The target is a type I restriction modification DNA specificity domain-containing protein.

Target sequence: MSRIDDLLAELAPSGVTHRQLGEVAEYSPSRVDAAILDSTTFVGVDSLLPNKAGRVPAAYSPNTDRLTSYKPGDILIGNIRPYLKKIWLADNSGGCSGDVLCLRIKSSFGGQVEPDFLFYLLSSDRFFHFDMKHAKGAKMPRGDKAAILTFEIPLPPLEVQREIVRILDQFTQLEAELKAALPI

Starting minibinder sequence: KKKKDDDDDDEDDRRYRRLLRENDKFYGRYLNKDLLKLLAKRLGVDPKDMKKALKKIRKIVGL

Here is the predicted structure of the unmutated complex.
């Protein structure tokens, strides 16, 4: 019996609850002046690497004066061509372009949802298939912000979320080590 | 040889879909016995229990 099965039996004997993403998270309502941003604090859609590979410093300056503000724990998702799977769990504060979605866990759910767990949920093929299913446009599809908030997510107990994150973090680290050892 | 933007977009879409399929094959190949054993060793658990945990995680998270 896995530790996850043990924790589920102890903490969620009636099963794992599900909620719509919009019940637990919201698009960042905060704004920031572009003037205080630099290449490490501005995130354009081109700053996000495809295939869940994180971000790089921005190569271009913002083209607007006020940007959506992000902070550590926010999840930034590229909203152009969702099949590129551009997603980043923010580890600093800054601003992002209008073509980047910034999802923030609601304060009322701060003790019920781990940001890293939500990051793994939204990094899933299930999420990006859902995002693409509702996307608009043929050549340059854009995610539908309202539909994204209807994505159903499992919310196991926090300790189960932490165990899942612990295992997936090690998987991710091992995967990165193997990729670095295998030239392509 | 340069192509107009529409042709480049279509080619990018086809390349991306191939990349997705190759990523799935890469993970499946490395999630097989070798990656499972390495992960189990790293976490200090029996490979049989690690396999069960990963199956449960995939069911919950959808990876």

Every binding outcome below, like every structure, is a computed prediction and not a measurement.

## Step 1: Y27H/L35Q

Binder Y27, in helix 1, has no steady partner, while L35, in helix 2, rests against target F171 and L174. Predicted affinity for Y27H/L35Q is essentially unaltered, and the starting design remains the running best. H27 is also unengaged, and Q35 meets target L178 instead. Position 35 seems to tolerate a polar group, perhaps because it lies at the edge of the hydrophobic patch.

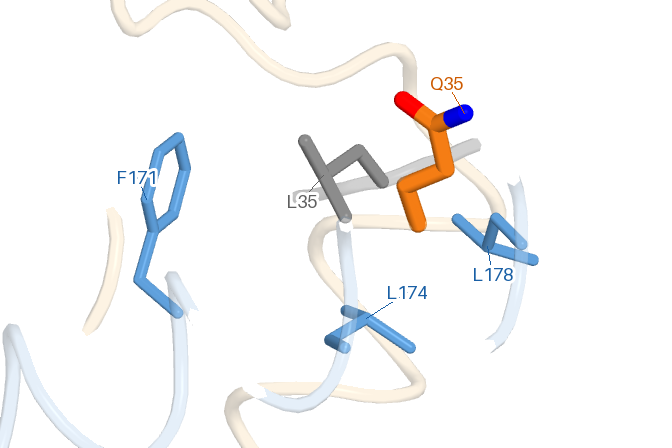
L35Q beside target F171, L174 and L178, with the old side chain gray, the new one orange and target residues blue. Each close-up shows one of several predicted models, with close polar atoms joined by dashes; some don't hold up in repeat predictions, and the text doesn't count them.

## Step 2: R42H/L54N

Binder R42, in helix 2, lies along target Q170 and L174 and forms a salt bridge with E177; L54, in helix 3, grazes target I167. For predicted binding, R42H/L54N is strongly detrimental and is discarded. The binder can no longer be placed reliably. Histidine lacks arginine's reach and dependable charge, and asparagine puts a polar group near a hydrophobic surface, so either could be responsible.

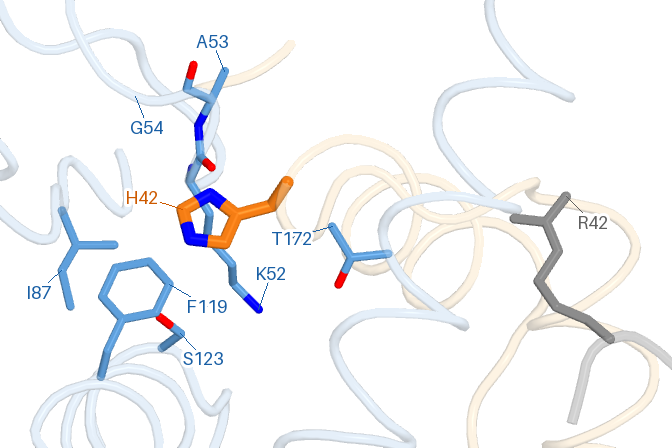
R42H, with the variant laid onto the earlier pose and target residues including I87, F119, S123 and T172.

## Step 3: K56R/I60M

In binder helix 3, K56 pairs with target D5 and touches L8, while I60 sits against target P154 and I164. In a word, the prediction for K56R/I60M is better, and it becomes the running best. R56 keeps the lysine's partners. M60 lies across target P154 and P156, and backbone hydrogen bonds appear from binder K59 and M60 to target R126 and from binder V61 to target S124. Flexible methionine may let the helix end settle into these bonds, although this step does not separate the replacements.

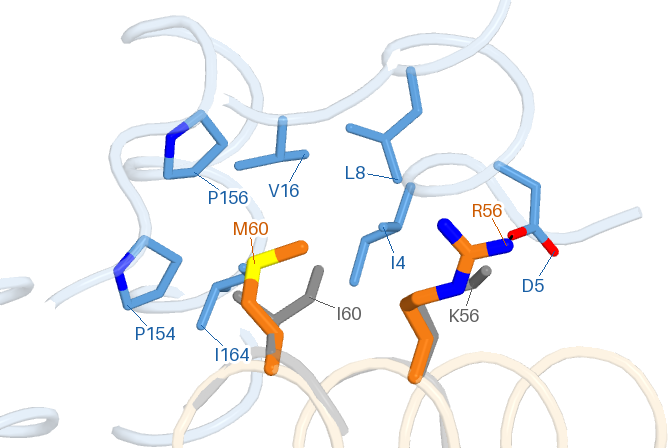
I60M and K56R with target residues including D5, L8, P154, P156 and I164.

## Step 4: D13H/R29K

Binder D13, in helix 1, hydrogen-bonds to target Y83; R29, in a binder loop, makes no lasting contact. Predicted binding holds steady with D13H/R29K, which is not adopted. The pose shifts, bringing H13 to target L182 and P183 and binder Y16 to target L178, A181 and L182. That helix 1 changes partners so cheaply suggests it is not a principal anchor.

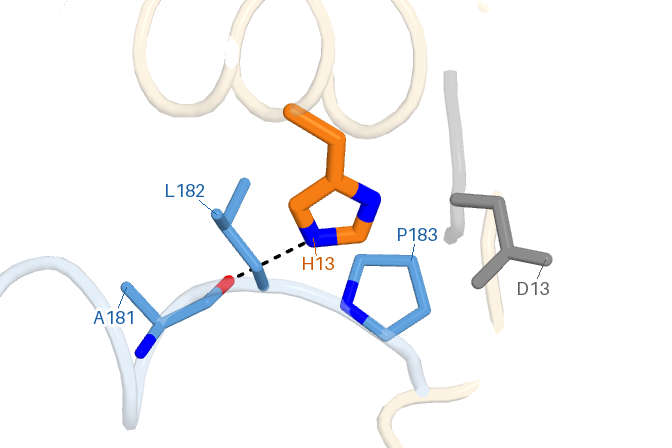
D13H near target A181, L182 and P183, with the old binder laid onto the new pose.

## Step 5: L54A/I57V

In binder helix 3, L54 brushes target I167 and F171, and I57 nestles among target I4, I164, I167 and L168. Predicted affinity for L54A/I57V is severely compromised, and the running best stands. No dependable arrangement of the complex emerges. Both replacements remove nonpolar bulk, probably leaving the hydrophobic center of the interface underfilled.

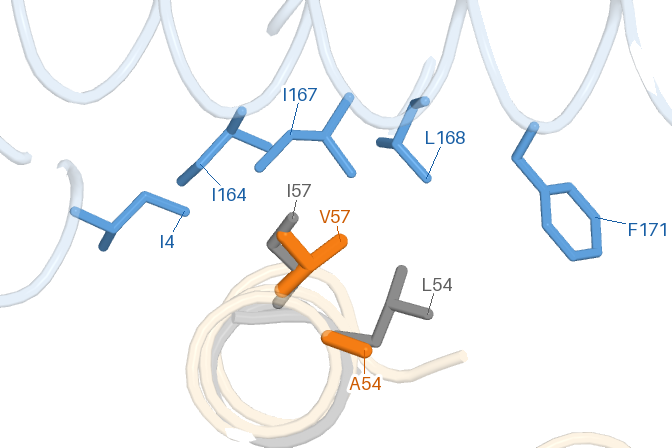
I57V and L54A with target I4, I164, I167, L168 and F171.

## Step 6: D13G/L19M/I57E

In binder helix 1, D13 bonds to target Y83 and L19 skims target N51; binder I57 occupies the hydrophobic cluster around target I164. For modelled binding, D13G/L19M/I57E is highly detrimental and is rejected. The binder's position becomes uncertain. Burying a glutamate among aliphatic side chains is the likeliest cause, though glycine may also loosen helix 1.

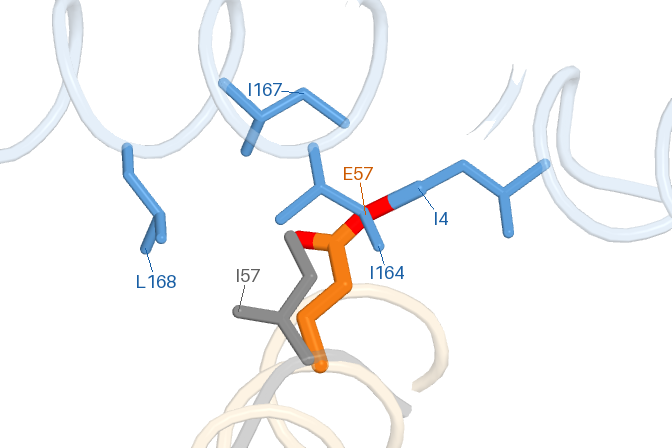
I57E with target I4, I164, I167 and L168.

## Step 7: L43I/A53R

Binder L43, in helix 2, contacts target I167 and Q170; A53, in helix 3, lightly touches target S2, I4 and I167. Put briefly, L43I/A53R is predicted to be worse, and it is dropped. I43 retains the leucine's partners. R53 leans on target I167 and forms a salt bridge with E163, but also approaches the positive R166, whose repulsion may offset that gain. Binder D9 and D13 lose their contacts as well.

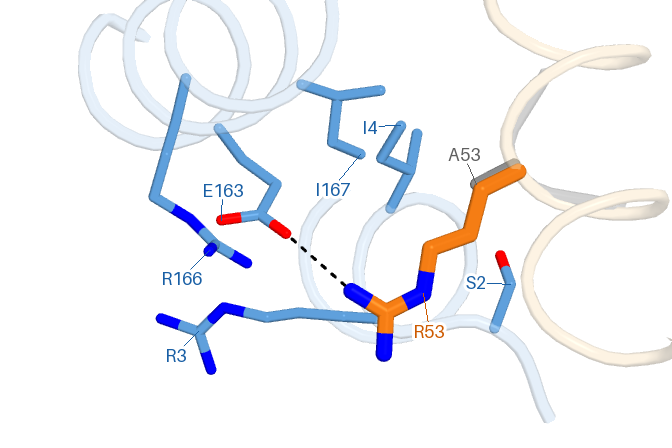
A53R with target S2, R3, I4, E163, R166 and I167.

## Step 8: D12A/F26L/L39F

In binder helix 1, D12 has no regular partner and F26 touches target L182; L39, in helix 2, lies against target Q170 and F171. Predicted binding worsens sharply with D12A/F26L/L39F, so none is kept. In a shifted pose, F39 meets target F171, L174 and L178, and L26 is disengaged. The ring at position 39 may push helix 2 out of register, though losing the ring at 26 could also matter.

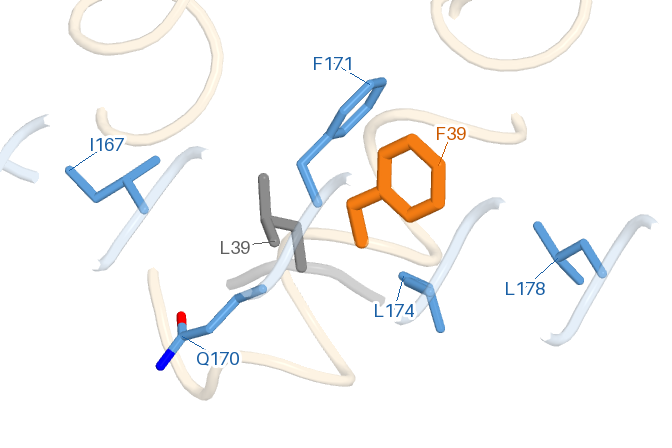
L39F with target I167, Q170, F171, L174 and L178.

## Step 9: Y16A/R56K

Binder Y16, in helix 1, rests on target Y83 and L84, and binder R56 engages target D5 and L8. Expected affinity for Y16A/R56K is about the same, and the running best is retained. A16 loses the tyrosine's contacts, which thus appear dispensable. K56 preserves both partners and adds target I4. Either cation seems to serve, which points to I60M as the likelier source of the gain in step 3.

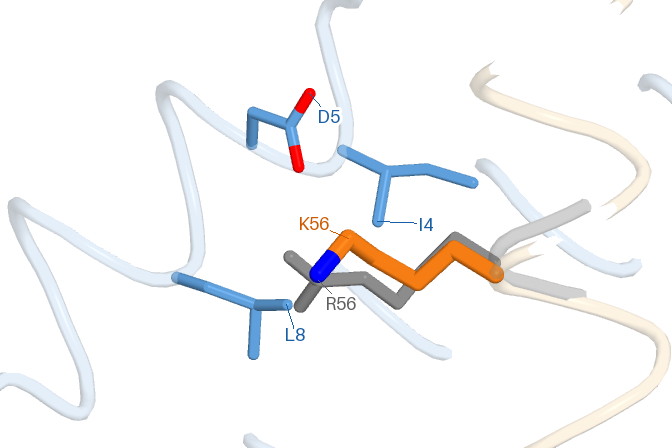
R56K with target I4, D5 and L8.

## Step 10: D12E/Y16A/L43W

Binder D12 is unengaged, Y16 contacts target Y83 and L84, and L43 contacts target I167 and Q170. For predicted binding, D12E/Y16A/L43W is very detrimental and is set aside. E12 finds no partner, A16 touches target L84, and W43 keeps Q170 but loses I167. Because Y16A is tolerated in step 9, suspicion falls on tryptophan, which may be too bulky to sit against this target helix.

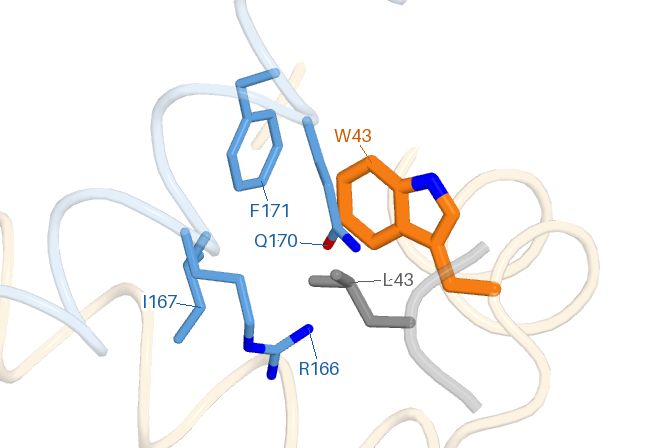
L43W with target R166, I167, Q170 and F171.

## Step 11: L43S/K52R

Binder L43 lies on target I167 and Q170, while binder K52, in helix 3, has no persistent contact. The one-word prediction for L43S/K52R is neutral, and the pair is not carried forward. The pose moves: S43 makes a backbone hydrogen bond to target R166, and R52 grazes target M1, S2 and D5. Binder M50 now covers target I167, possibly compensating for the missing leucine.

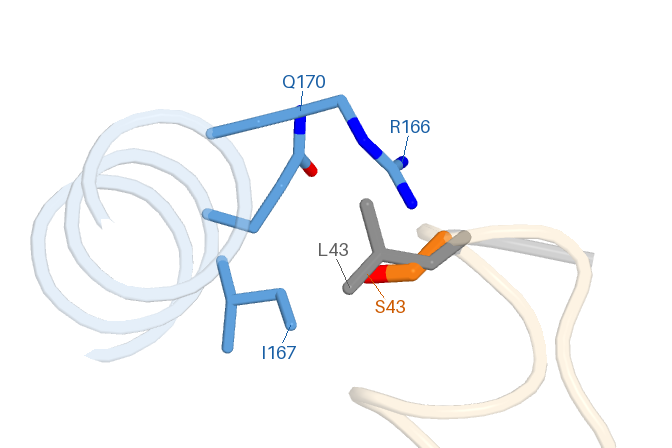
L43S with target R166, I167 and Q170.

## Step 12: D9W/Y16V/M50V

Binder D9, in a loop, forms a salt bridge with target R81 and touches K139. Binder Y16 meets target Y83 and L84, and M50, in helix 3, just reaches target I167. Computed binding worsens greatly with D9W/Y16V/M50V, which is discarded. None of the new side chains holds a contact. The lost salt bridge may contribute, or β-branched valine may disturb helix 3, where binder D49 and V61 also lose contacts.

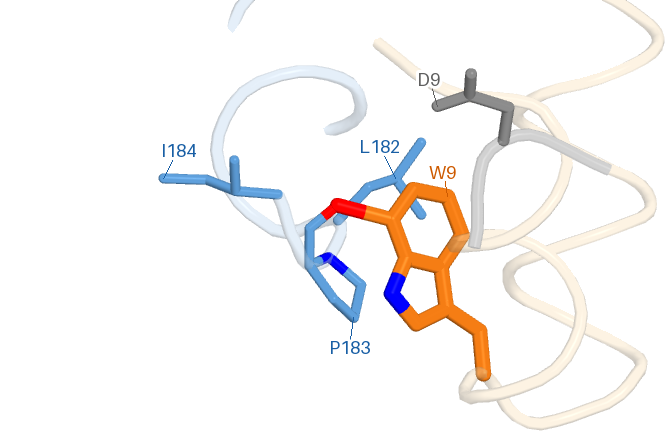
D9W with target L182, P183 and I184, the old binder being laid onto the new pose.

## Step 13: K52R/L54M

In binder helix 3, K52 lacks a steady partner and L54 only skims target I167 and F171. Predicted affinity for K52R/L54M is improved, and both replacements enter the running best. M54 presses against target L168 and F171, R52 brushes target M1 and D5, and binder D9 releases target R81 and K139. Methionine's longer reach plausibly fills the hydrophobic surface more fully, though neither replacement is tested alone. The D9 salt bridge appears inessential.

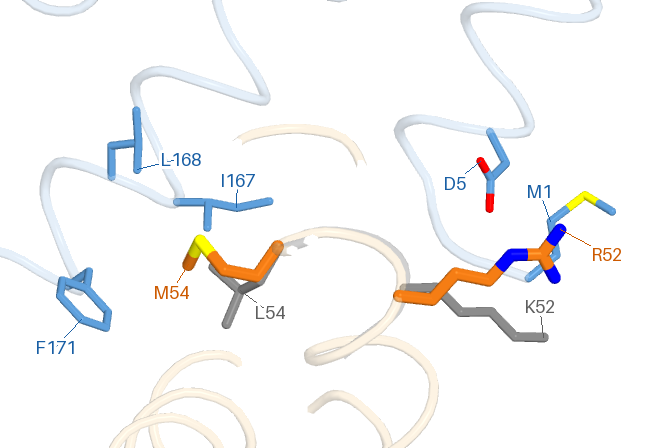
L54M and K52R with target M1, D5, I167, L168 and F171.

## Step 14: R42K/M50L

Binder R42 spans target Q170, L174 and E177, and binder M50 now rests on target I167. In short, R42K/M50L is predicted to be worse and is not retained. K42 keeps the salt bridge to E177 but loses the other contacts, and L50 scarcely reaches I167. Charge alone may be insufficient at position 42, where arginine also offers a broad packing surface, but looser packing at 50 is an equally possible cause.

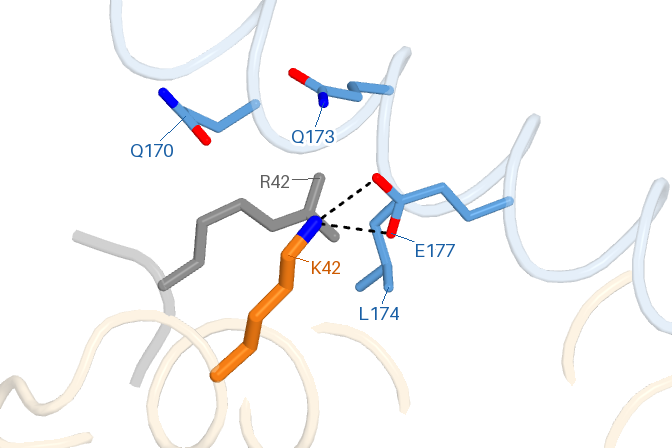
R42K with target Q170, Q173, L174 and E177.

## Step 15: R17K/L35M/L43M

Binder R17, in helix 1, is unengaged. In helix 2, L35 touches target F171, L174 and L178, and L43 touches target I167 and Q170. Predicted binding improves with R17K/L35M/L43M, which becomes the running best. K17 stays free, while the methionines keep the existing partners, M35 adding target E175 and M43 adding target R166. Unbranched, flexible chains probably follow the target helix more closely, although individual contributions are unresolved.

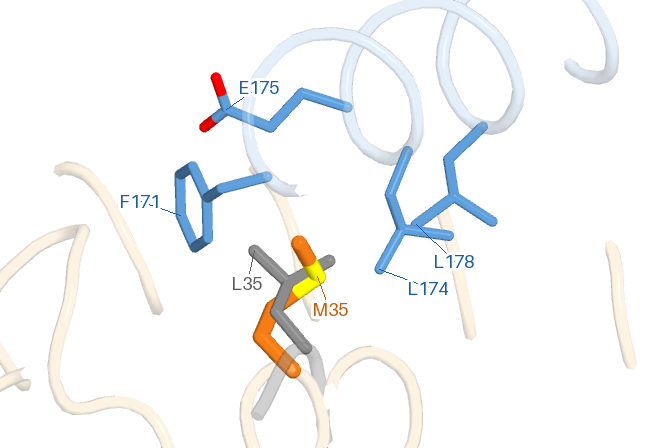
L35M with target F171, L174, E175 and L178.

## Step 16: K17L/L39A

Binder K17 makes no sustained contact, and L39 sits against target Q170 and F171. For modelled binding, K17L/L39A is detrimental and is rejected. L17 grazes target L182, and A39 keeps F171 but loses Q170. Binder L36 and M50 now touch target F171, apparently without making up for the leucine's volume.

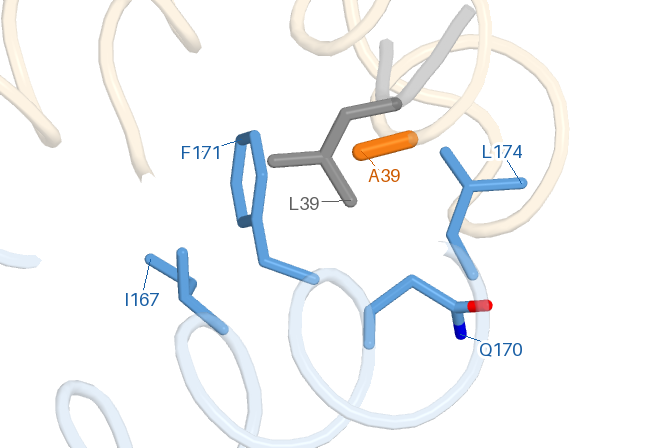
L39A with target I167, Q170, F171 and L174.

## Step 17: R29L/I57L

Binder loop residue R29 now lies on target F171 and pairs with E175, close to the like charge of target K52. Binder I57 remains among target I4, I164, I167 and L168. Summed up, the prediction for R29L/I57L is much worse, and the running best stands. L29 touches F171 and E175 without a salt bridge, and L57 contacts only target L8 and I164. The pose shifts, and binder K59 and M60 lose their bonds to target R126. The pocket may require isoleucine's shape, though the lost charge pair could share the blame.

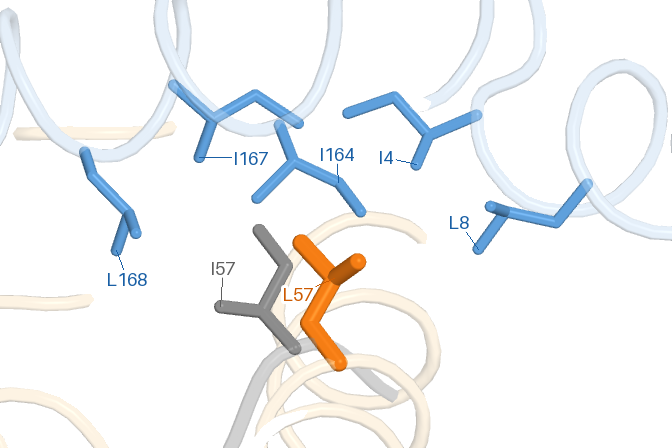
I57L with target I4, L8, I164, I167 and L168.

## Final design and target preferences

The overall best is the design from step 15, which carries R17K/L35M/L43M/K52R/L54M/K56R/I60M. It is predicted to bind far better than the starting design, and its interface is modelled with confidence.

Final sequence: KKKKDDDDDDEDDRRYKRLLRENDKFYGRYLNKDMLKLLAKRMGVDPKDMKRAMKRIRKMVGL

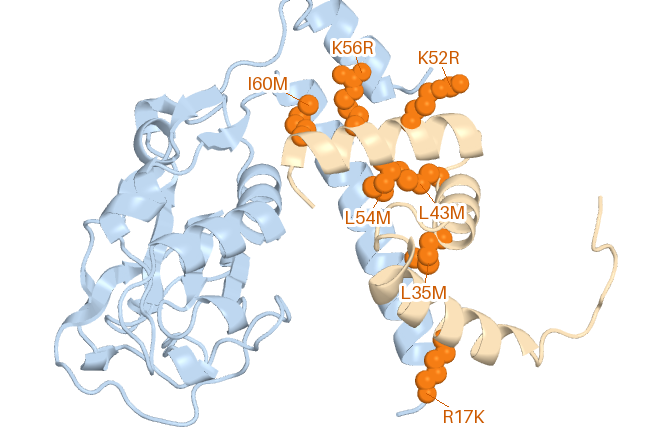
The whole final complex, with the target pale blue, the binder pale orange and side chains that differ from the start as orange spheres.

The predictions favor a binder that lays helices 2 and 3 against the largely hydrophobic target helix face from I164 to L178. Binder I57 sits at the center, and every variant with valine, glutamate or leucine there fares far worse, always alongside other replacements. Leucine is preferred at binder position 39, against target F171, and arginine at 42, where it both packs and pairs with target E177. Methionine features in the improved designs at binder positions 35, 43, 54 and 60, suggesting that long, adaptable nonpolar chains suit this surface, although Q35 and S43 are tolerated. Binder M50 is also best retained.

At the rim, the predictions favor lysine or arginine at binder position 56, facing target D5, and retain the pairing of binder R29 with target E175. Binder Y30, V61 and L63 add packing, and the backbone of residues 59 to 62 hydrogen-bonds to target R126. Helix 1 contacts appear expendable. The changes to avoid, judging from combined replacements, are a small or polar residue at binder position 54, any of the tested departures from I57 or R42, aromatic bulk at 39 or 43, alanine at 39, and a positive charge at 53 beside target R166.